The target is the small ribosomal subunit protein bS20 from Listeria.

Target sequence: MPNIKSAIKRVKTTETRNSRNASQRTAMRTAVKKFEQAAENNADNAKELYVEASKKLDSAVNKGLLHKNNAARNKSRLAKKLAK

Starting antibody Fv, with its heavy chain (HC) and light chain (LC) each numbered sequentially: VH: EVKLHQSGAELVNPGASVKISCKAPGYTFTNYRIEWVKQRPGHGLEWIGEIDTEDGETNYNEKFKDKATFTADTSSNTAYMQLSSLTSDDSAVYYCAKWLSSYWGQGTTVTVSS VL: DIELTQSPSSMYASLGERVTITCKASQDIVMQLNWFQQKPGKSPKTLIYHTLLLADGVPSRFSGSGSGQDYSLIISSLEFEDMGIYYCLQSGGDPSTFGGGTKLELK

Folding the sequences together gives this model.
Amino acid sequence: MPNIKSAIKRVKTTETRNSRNASQRTAMRTAVKKFEQAAENNADNAKELYVEASKKLDSAVNKGLLHKNNAARNKSRLAKKLAK
Amino acid sequence: EVKLHQSGAELVNPGASVKISCKAPGYTFTNYRIEWVKQRPGHGLEWIGEIDTEDGETNYNEKFKDKATFTADTSSNTAYMQLSSLTSDDSAVYYCAKWLSSYWGQGTTVTVSS
Amino acid sequence: DIELTQSPSSMYASLGERVTITCKASQDIVMQLNWFQQKPGKSPKTLIYHTLLLADGVPSRFSGSGSGQDYSLIISSLEFEDMGIYYCLQSGGDPSTFGGGTKLELK
């Protein structure tokens, strides 16, 4: 019979990882939205928000939540909004 | 002009270790990733890796995975790179950077005596 | 590793001249390309990030363009202070890699 203590530990670890991943996806989407609104409004802090959104996209890649090419396409799209 | 401040030059014996500091004065440390770069004459620039100062996550260039170790201390706004098992090939100038913001350290020269 | 080939490796140019430096990647890097300038005895300085974006404090005579594998740094009218070595860096692949550099000297 499997070790019940090991099975309980694995369930708790999975739930913690899923909650952390959902929080990180939300932080990434929030950073992207903040930048897009700032770029649309020509806000003075748009460059700073671009750097933060880029950081969140890169972090999502490093944690396996987003493919590297997808993050790069998103960063390119956002950079074009700022360059205009 | 805000820049990163690095620790001073090191002259060390082969096989030793060194720890280079990179301090971000007057700036919050937890909002960016610190890049580490090696420069040797005639060999251009090499990316060693990076550390996320918010959660301590590291990403190493495979070439340097057994050579460099990154740490960060948020209470002092300082990132560190330790280089181990030094050889003459490790003699170089080392930079820390937050390059999207054009923040670069002044460089730390490491010389490994023969 | 993604290889970056800079061209030319060195060049001479006159004040006021338009200068173009190229960086060719061995695979598509999706505009994840930065340009740095390094003067003798100094740290590098970021000029352009993510192909298009001018770093703070960089003169508007500098611009970047490109996509896919082919990228360029353009100096619209060369000035004396623009002498130095120019490097490209890609962050589209892992690890990040630098080009070999382009040394720019005044005639």

All the structures and binding effects here come from computation, and none has been measured.

## HC 57 and LC 92

What happens with HC E57->D and LC G92->L together? Predicted affinity rises. In CDR-H2, the shorter aspartate gives up a salt bridge to target K63 and only grazes N62. In CDR-L3, leucine rests against target K68, which glycine hardly reached. Covering the lysine's greasy stem may be the gain, though the paired edits prevent firm credit. This design becomes the parent.

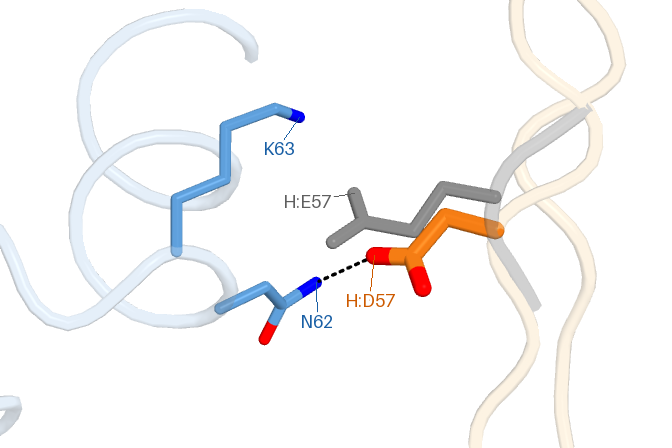
HC E57->D beside target N62 and K63, with the old side chain gray, the new one orange and target residues blue. Only one of the repeated predictions is pictured each time, with dashes for its possible hydrogen bonds; the text counts only contacts that most of the models share.

## HC 30 and HC 54

How does the parent take HC T30->D with HC E54->I? Predicted affinity falls sharply. Both old residues held target K55, the threonine through a backbone hydrogen bond and the glutamate through a salt bridge. The new aspartate only brushes K55 and target E52, a like charge, while isoleucine finds no lasting partner. Loosening the hold on K55 is a likely cost, and both edits are dropped.

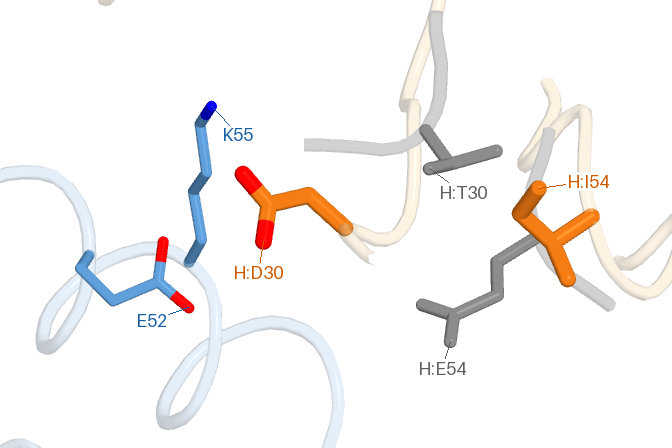
HC T30->D and HC E54->I near target E52 and K55, with the old binder laid onto the new pose.

## LC 32 and LC 92

What about LC Q32->M plus LC L92->A? The result is a large fall in predicted affinity. Methionine lies against target A72, K75 and S76 but cannot make glutamine's hydrogen bond to K75. Alanine scarcely reaches target K68, and the pose shifts. Either loss could matter, and the parent stands.

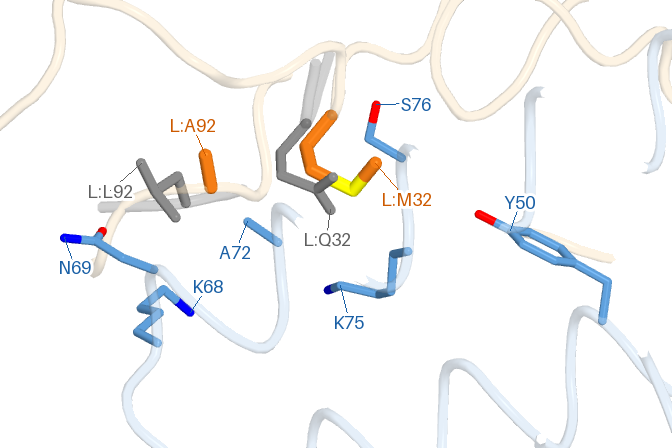
LC Q32->M and LC L92->A with target Y50, K68, N69, A72, K75 and S76.

## LC 53

Does LC L53->F suit CDR-L2? Predicted affinity falls a long way, and the complex can no longer be modelled with confidence. Leucine nestles among target Y50, A79, L82 and A83. Phenylalanine is also hydrophobic, so its larger, flat ring probably fits this patch poorly. Leucine stays.

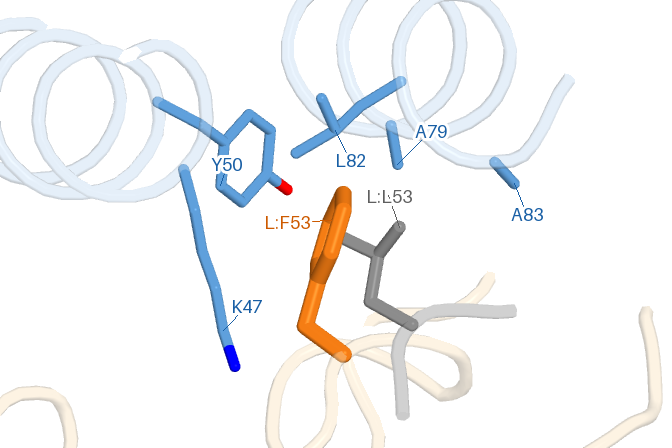
LC L53->F among target K47, Y50, A79, L82 and A83.

## HC 32 and LC 54

What do HC Y32->F and LC L54->I do? Predicted affinity holds about level. The CDR-H1 tyrosine lies against target V51 and K55 and hydrogen-bonds to D58, whereas phenylalanine merely skims K55, so those contacts seem dispensable. LC 54 binds target K47 through its backbone, which isoleucine does too. Neither edit is kept.

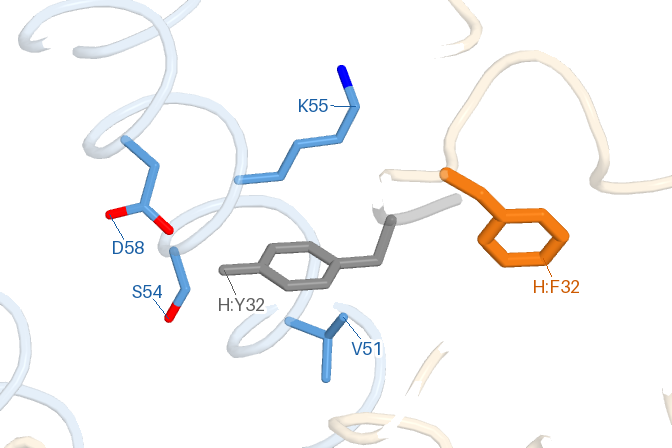
HC Y32->F near target V51, S54, K55 and D58.

## HC 57

What if HC D57->R reverses a charge? There is little change in predicted affinity. Arginine leans on target N62, which aspartate only grazed. Even with target K63 nearby, this position appears to tolerate either charge. The parent keeps aspartate.

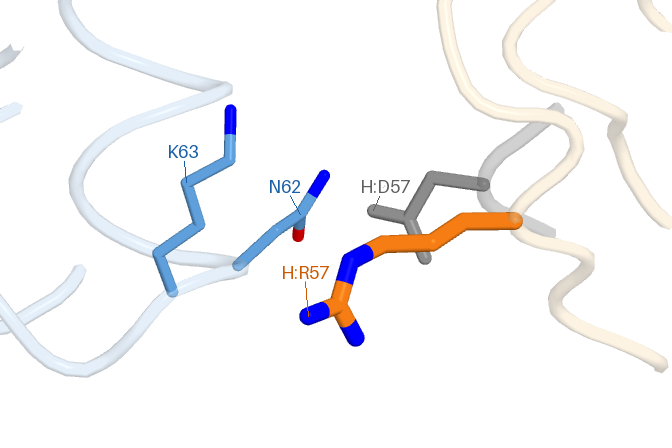
HC D57->R beside target N62 and K63.

## HC 31 and LC 52

How do HC N31->D and LC L52->S fare? Predicted affinity falls steeply, and no reliable pose emerges. The asparagine had only slight contact with target V51 and K55, while the leucine rested on target K80. Small, polar serine may leave that lysine's stem uncovered, but the effects cannot be separated. Both edits are discarded.

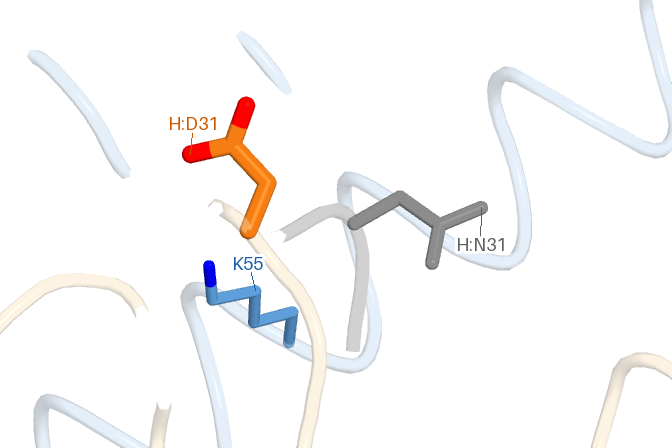
HC N31->D near target K55, with the variant laid onto the parent's pose.

## HC 33 and LC 52

What comes of HC R33->K with LC L52->T? Predicted affinity falls far below the parent's, with the binder's placement uncertain. The CDR-H1 arginine pressed against target D58 and formed a salt bridge with it. Lysine keeps the charge but lacks the flat tip, and threonine offers target K80 less hydrophobic surface than leucine. Either could be responsible, and the parent is unchanged.

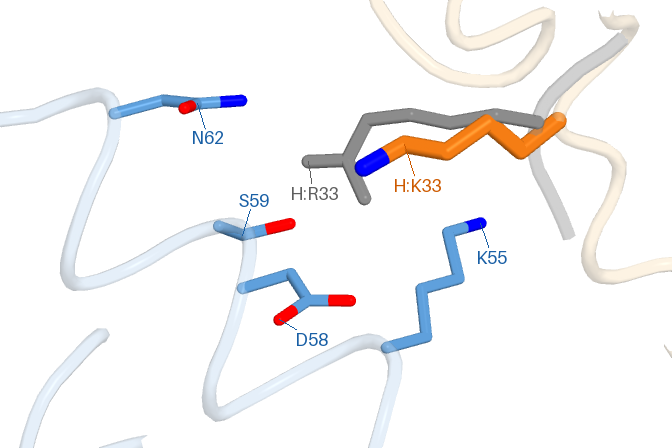
HC R33->K near target K55, D58, S59 and N62, with the variant laid onto the parent's pose.

## LC 30 and LC 92

Where do LC V30->S and LC L92->I lead? They bring a large fall in predicted affinity. In CDR-L1, valine sat against target A72 and R73, but serine only brushes A72 and S76. Isoleucine, branched closer to the backbone than leucine, meets target A72 instead of K68. Reduced nonpolar cover on this helix is a plausible cause, and neither edit survives.

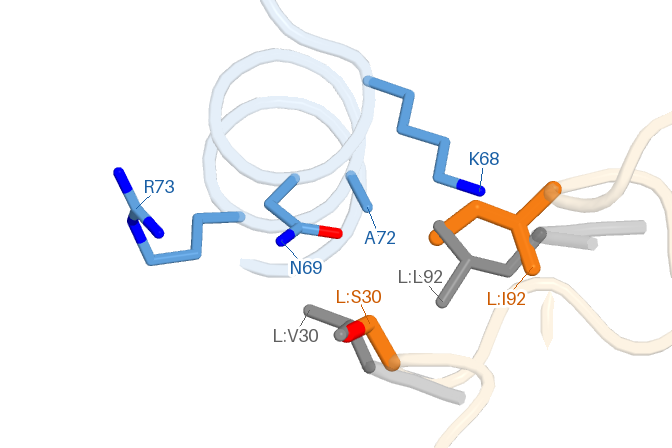
LC L92->I and LC V30->S with target K68, N69, A72 and R73.

## LC 52 and LC 53

What follows from LC L52->E and LC L53->T? Predicted affinity falls heavily, and the model settles on no trustworthy pose. These leucines covered target Y50, A79, K80, L82 and A83. Glutamate could in principle pair with K80, but two polar replacements probably strip away too much hydrophobic packing. The leucines remain.

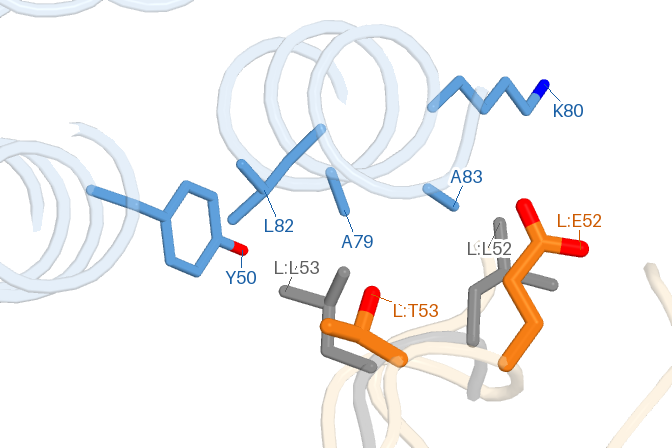
LC L53->T and LC L52->E near target Y50, A79, K80, L82 and A83, with the variant laid onto the parent's pose.

## LC 94

Does LC D94->E make a difference? Predicted affinity rises. Neither acid at this CDR-L3 position touches the target consistently, so the contacts do not explain the gain. This design is the new parent.

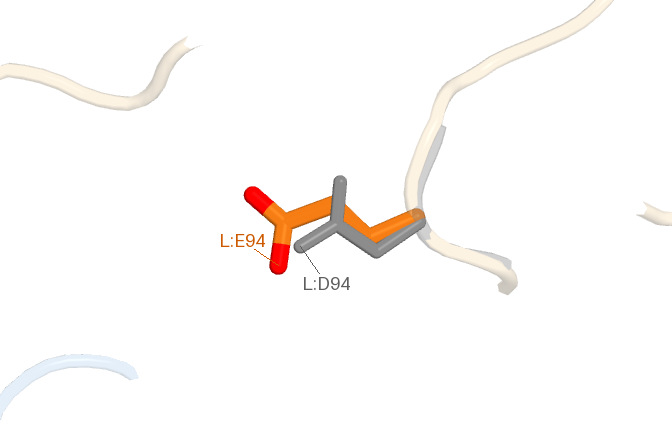
LC D94->E, with no target residue close enough to draw.

## HC 32

What does HC Y32->E do alone? Predicted affinity stays roughly where it was. In the current parent, tyrosine only skims target K55. Glutamate lies against target V51, presumably through its carbon stem, and forms no salt bridge. The parent is retained.

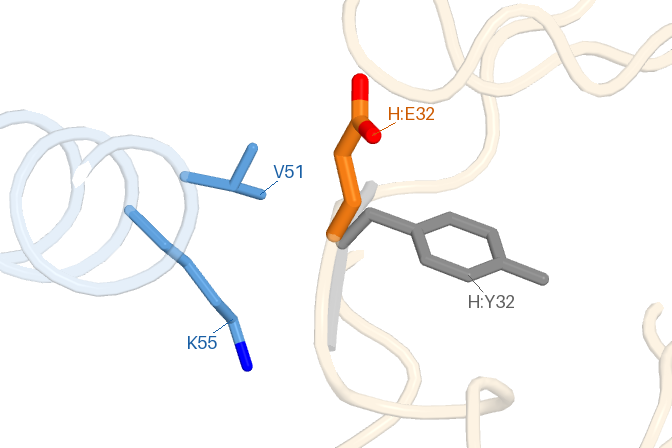
HC Y32->E beside target V51 and K55.

## HC 32 and HC 33

And if HC Y32->E comes with HC R33->F? Predicted affinity rises. Glutamate again meets target V51. Phenylalanine gives up arginine's salt bridge to target D58 and hydrogen bond to S59, and instead rests against K55 and D58. Since the glutamate alone changed little, the ring probably supplies the gain, perhaps with its neighbour's help. Removing a positive charge may also suit this lysine-rich surface. Both edits pass into the new parent.

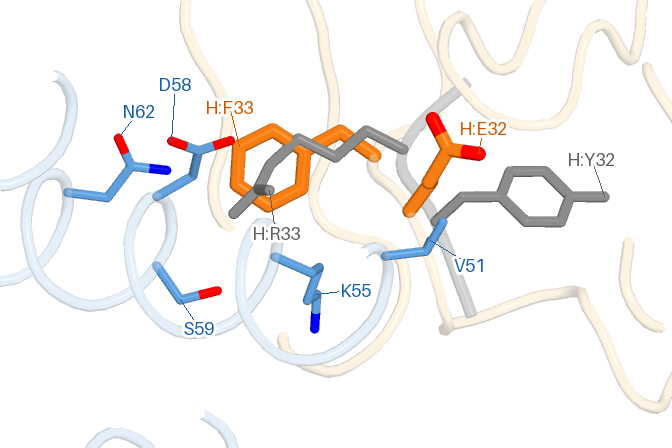
HC R33->F and HC Y32->E with target V51, K55, D58, S59 and N62.

## LC 49

How does the framework edit LC Y49->H play out? Predicted affinity falls markedly. Both rings contact target Y50, though the smaller, more polar histidine may be a poorer partner. Farther away, LC L92 loses target K68 and LC Q32 settles against K75, so the effect may not be purely local. Tyrosine stays.

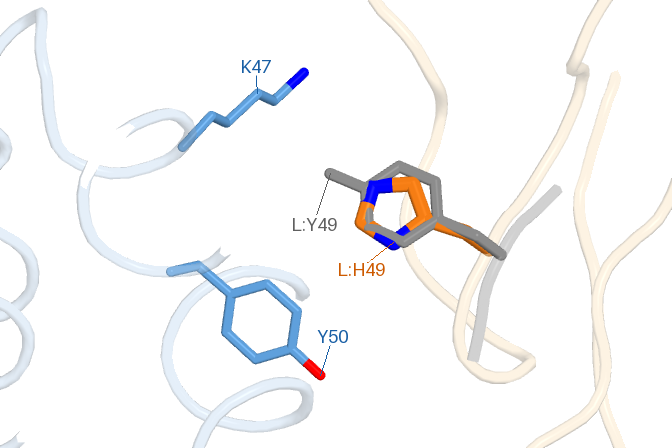
LC Y49->H near target K47 and Y50.

## LC 52

What does LC L52->M change? It causes a steep fall in predicted affinity. Leucine covers target K80 and A83 in this parent, whereas methionine turns to A79. LC H50 gains contacts with target K75 and S76, but LC V30 loses R73 and LC M31 loses S76 and K80. Hydrophobicity alone seems insufficient without leucine's branched shape, and the edit is dropped.

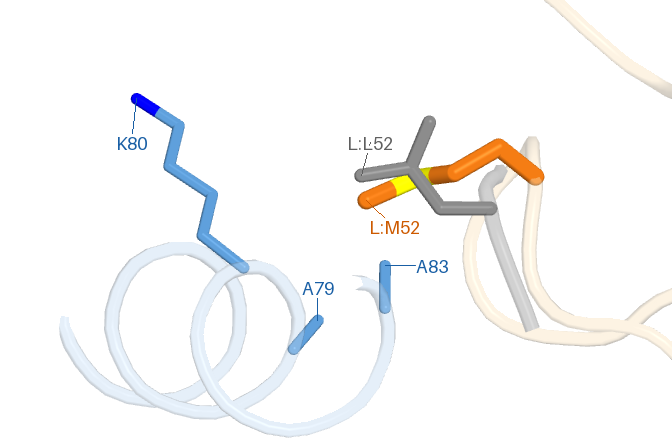
LC L52->M beside target A79, K80 and A83.

## HC 32 and LC 31

What is the effect of HC E32->S with LC M31->Y? Predicted affinity falls substantially. Serine leaves target V51 and hardly reaches K55. Methionine spanned target S76 and K80, while the stiffer tyrosine keeps only S76. HC 32 has tolerated other residues, which casts suspicion on the tyrosine, but neither edit was tested alone. The parent stands.

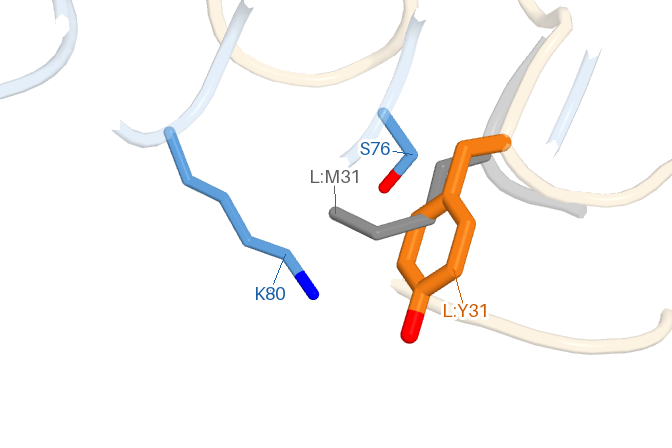
LC M31->Y near target S76 and K80.

## What this target wants

The best design carries HC Y32->E, R33->F and E57->D with LC G92->L and D94->E. Its predicted affinity is far above the starting antibody's, and its interface is modelled with confidence.

Final sequences: VH: EVKLHQSGAELVNPGASVKISCKAPGYTFTNEFIEWVKQRPGHGLEWIGEIDTEDGDTNYNEKFKDKATFTADTSSNTAYMQLSSLTSDDSAVYYCAKWLSSYWGQGTTVTVSS VL: DIELTQSPSSMYASLGERVTITCKASQDIVMQLNWFQQKPGKSPKTLIYHTLLLADGVPSRFSGSGSGQDYSLIISSLEFEDMGIYYCLQSLGEPSTFGGGTKLELK

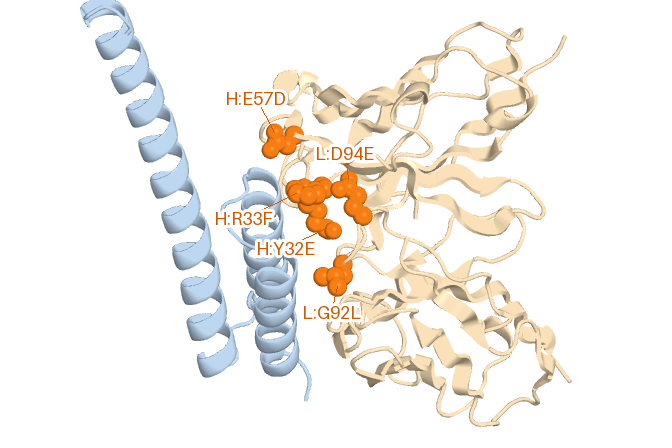
The whole final complex, with the target pale blue, the binder pale orange and side chains that differ from the start as orange spheres.

On the HC side, the predictions favor acids facing the target's lysines. HC D52 and E54 pair with target K55, and HC E54 also reaches K56. HC D55 and D57 pair with target K63 in the final model, although HC 57 tolerated arginine. A phenylalanine at HC 33 is favored against target K55 and D58, while HC 32 accepts aromatic or acidic residues.

On the LC side, they favor closely fitted nonpolar side chains: LC L52 and L53 on the target's C-terminal end, LC Y49 on target Y50, LC V30 and M31 along target A72 to K80, and LC L92 on target K68. LC Q32 adds a hydrogen bond to target K75, and LC E94 is preferred for reasons the contacts leave open.

The predictions argue against loosening the hold on target K55, or making the LC's packing residues smaller or more polar, though much of that evidence comes from paired edits. The clearest warnings are the single edits at LC 49, 52 and 53, where even chemically similar replacements sharply lower predicted affinity.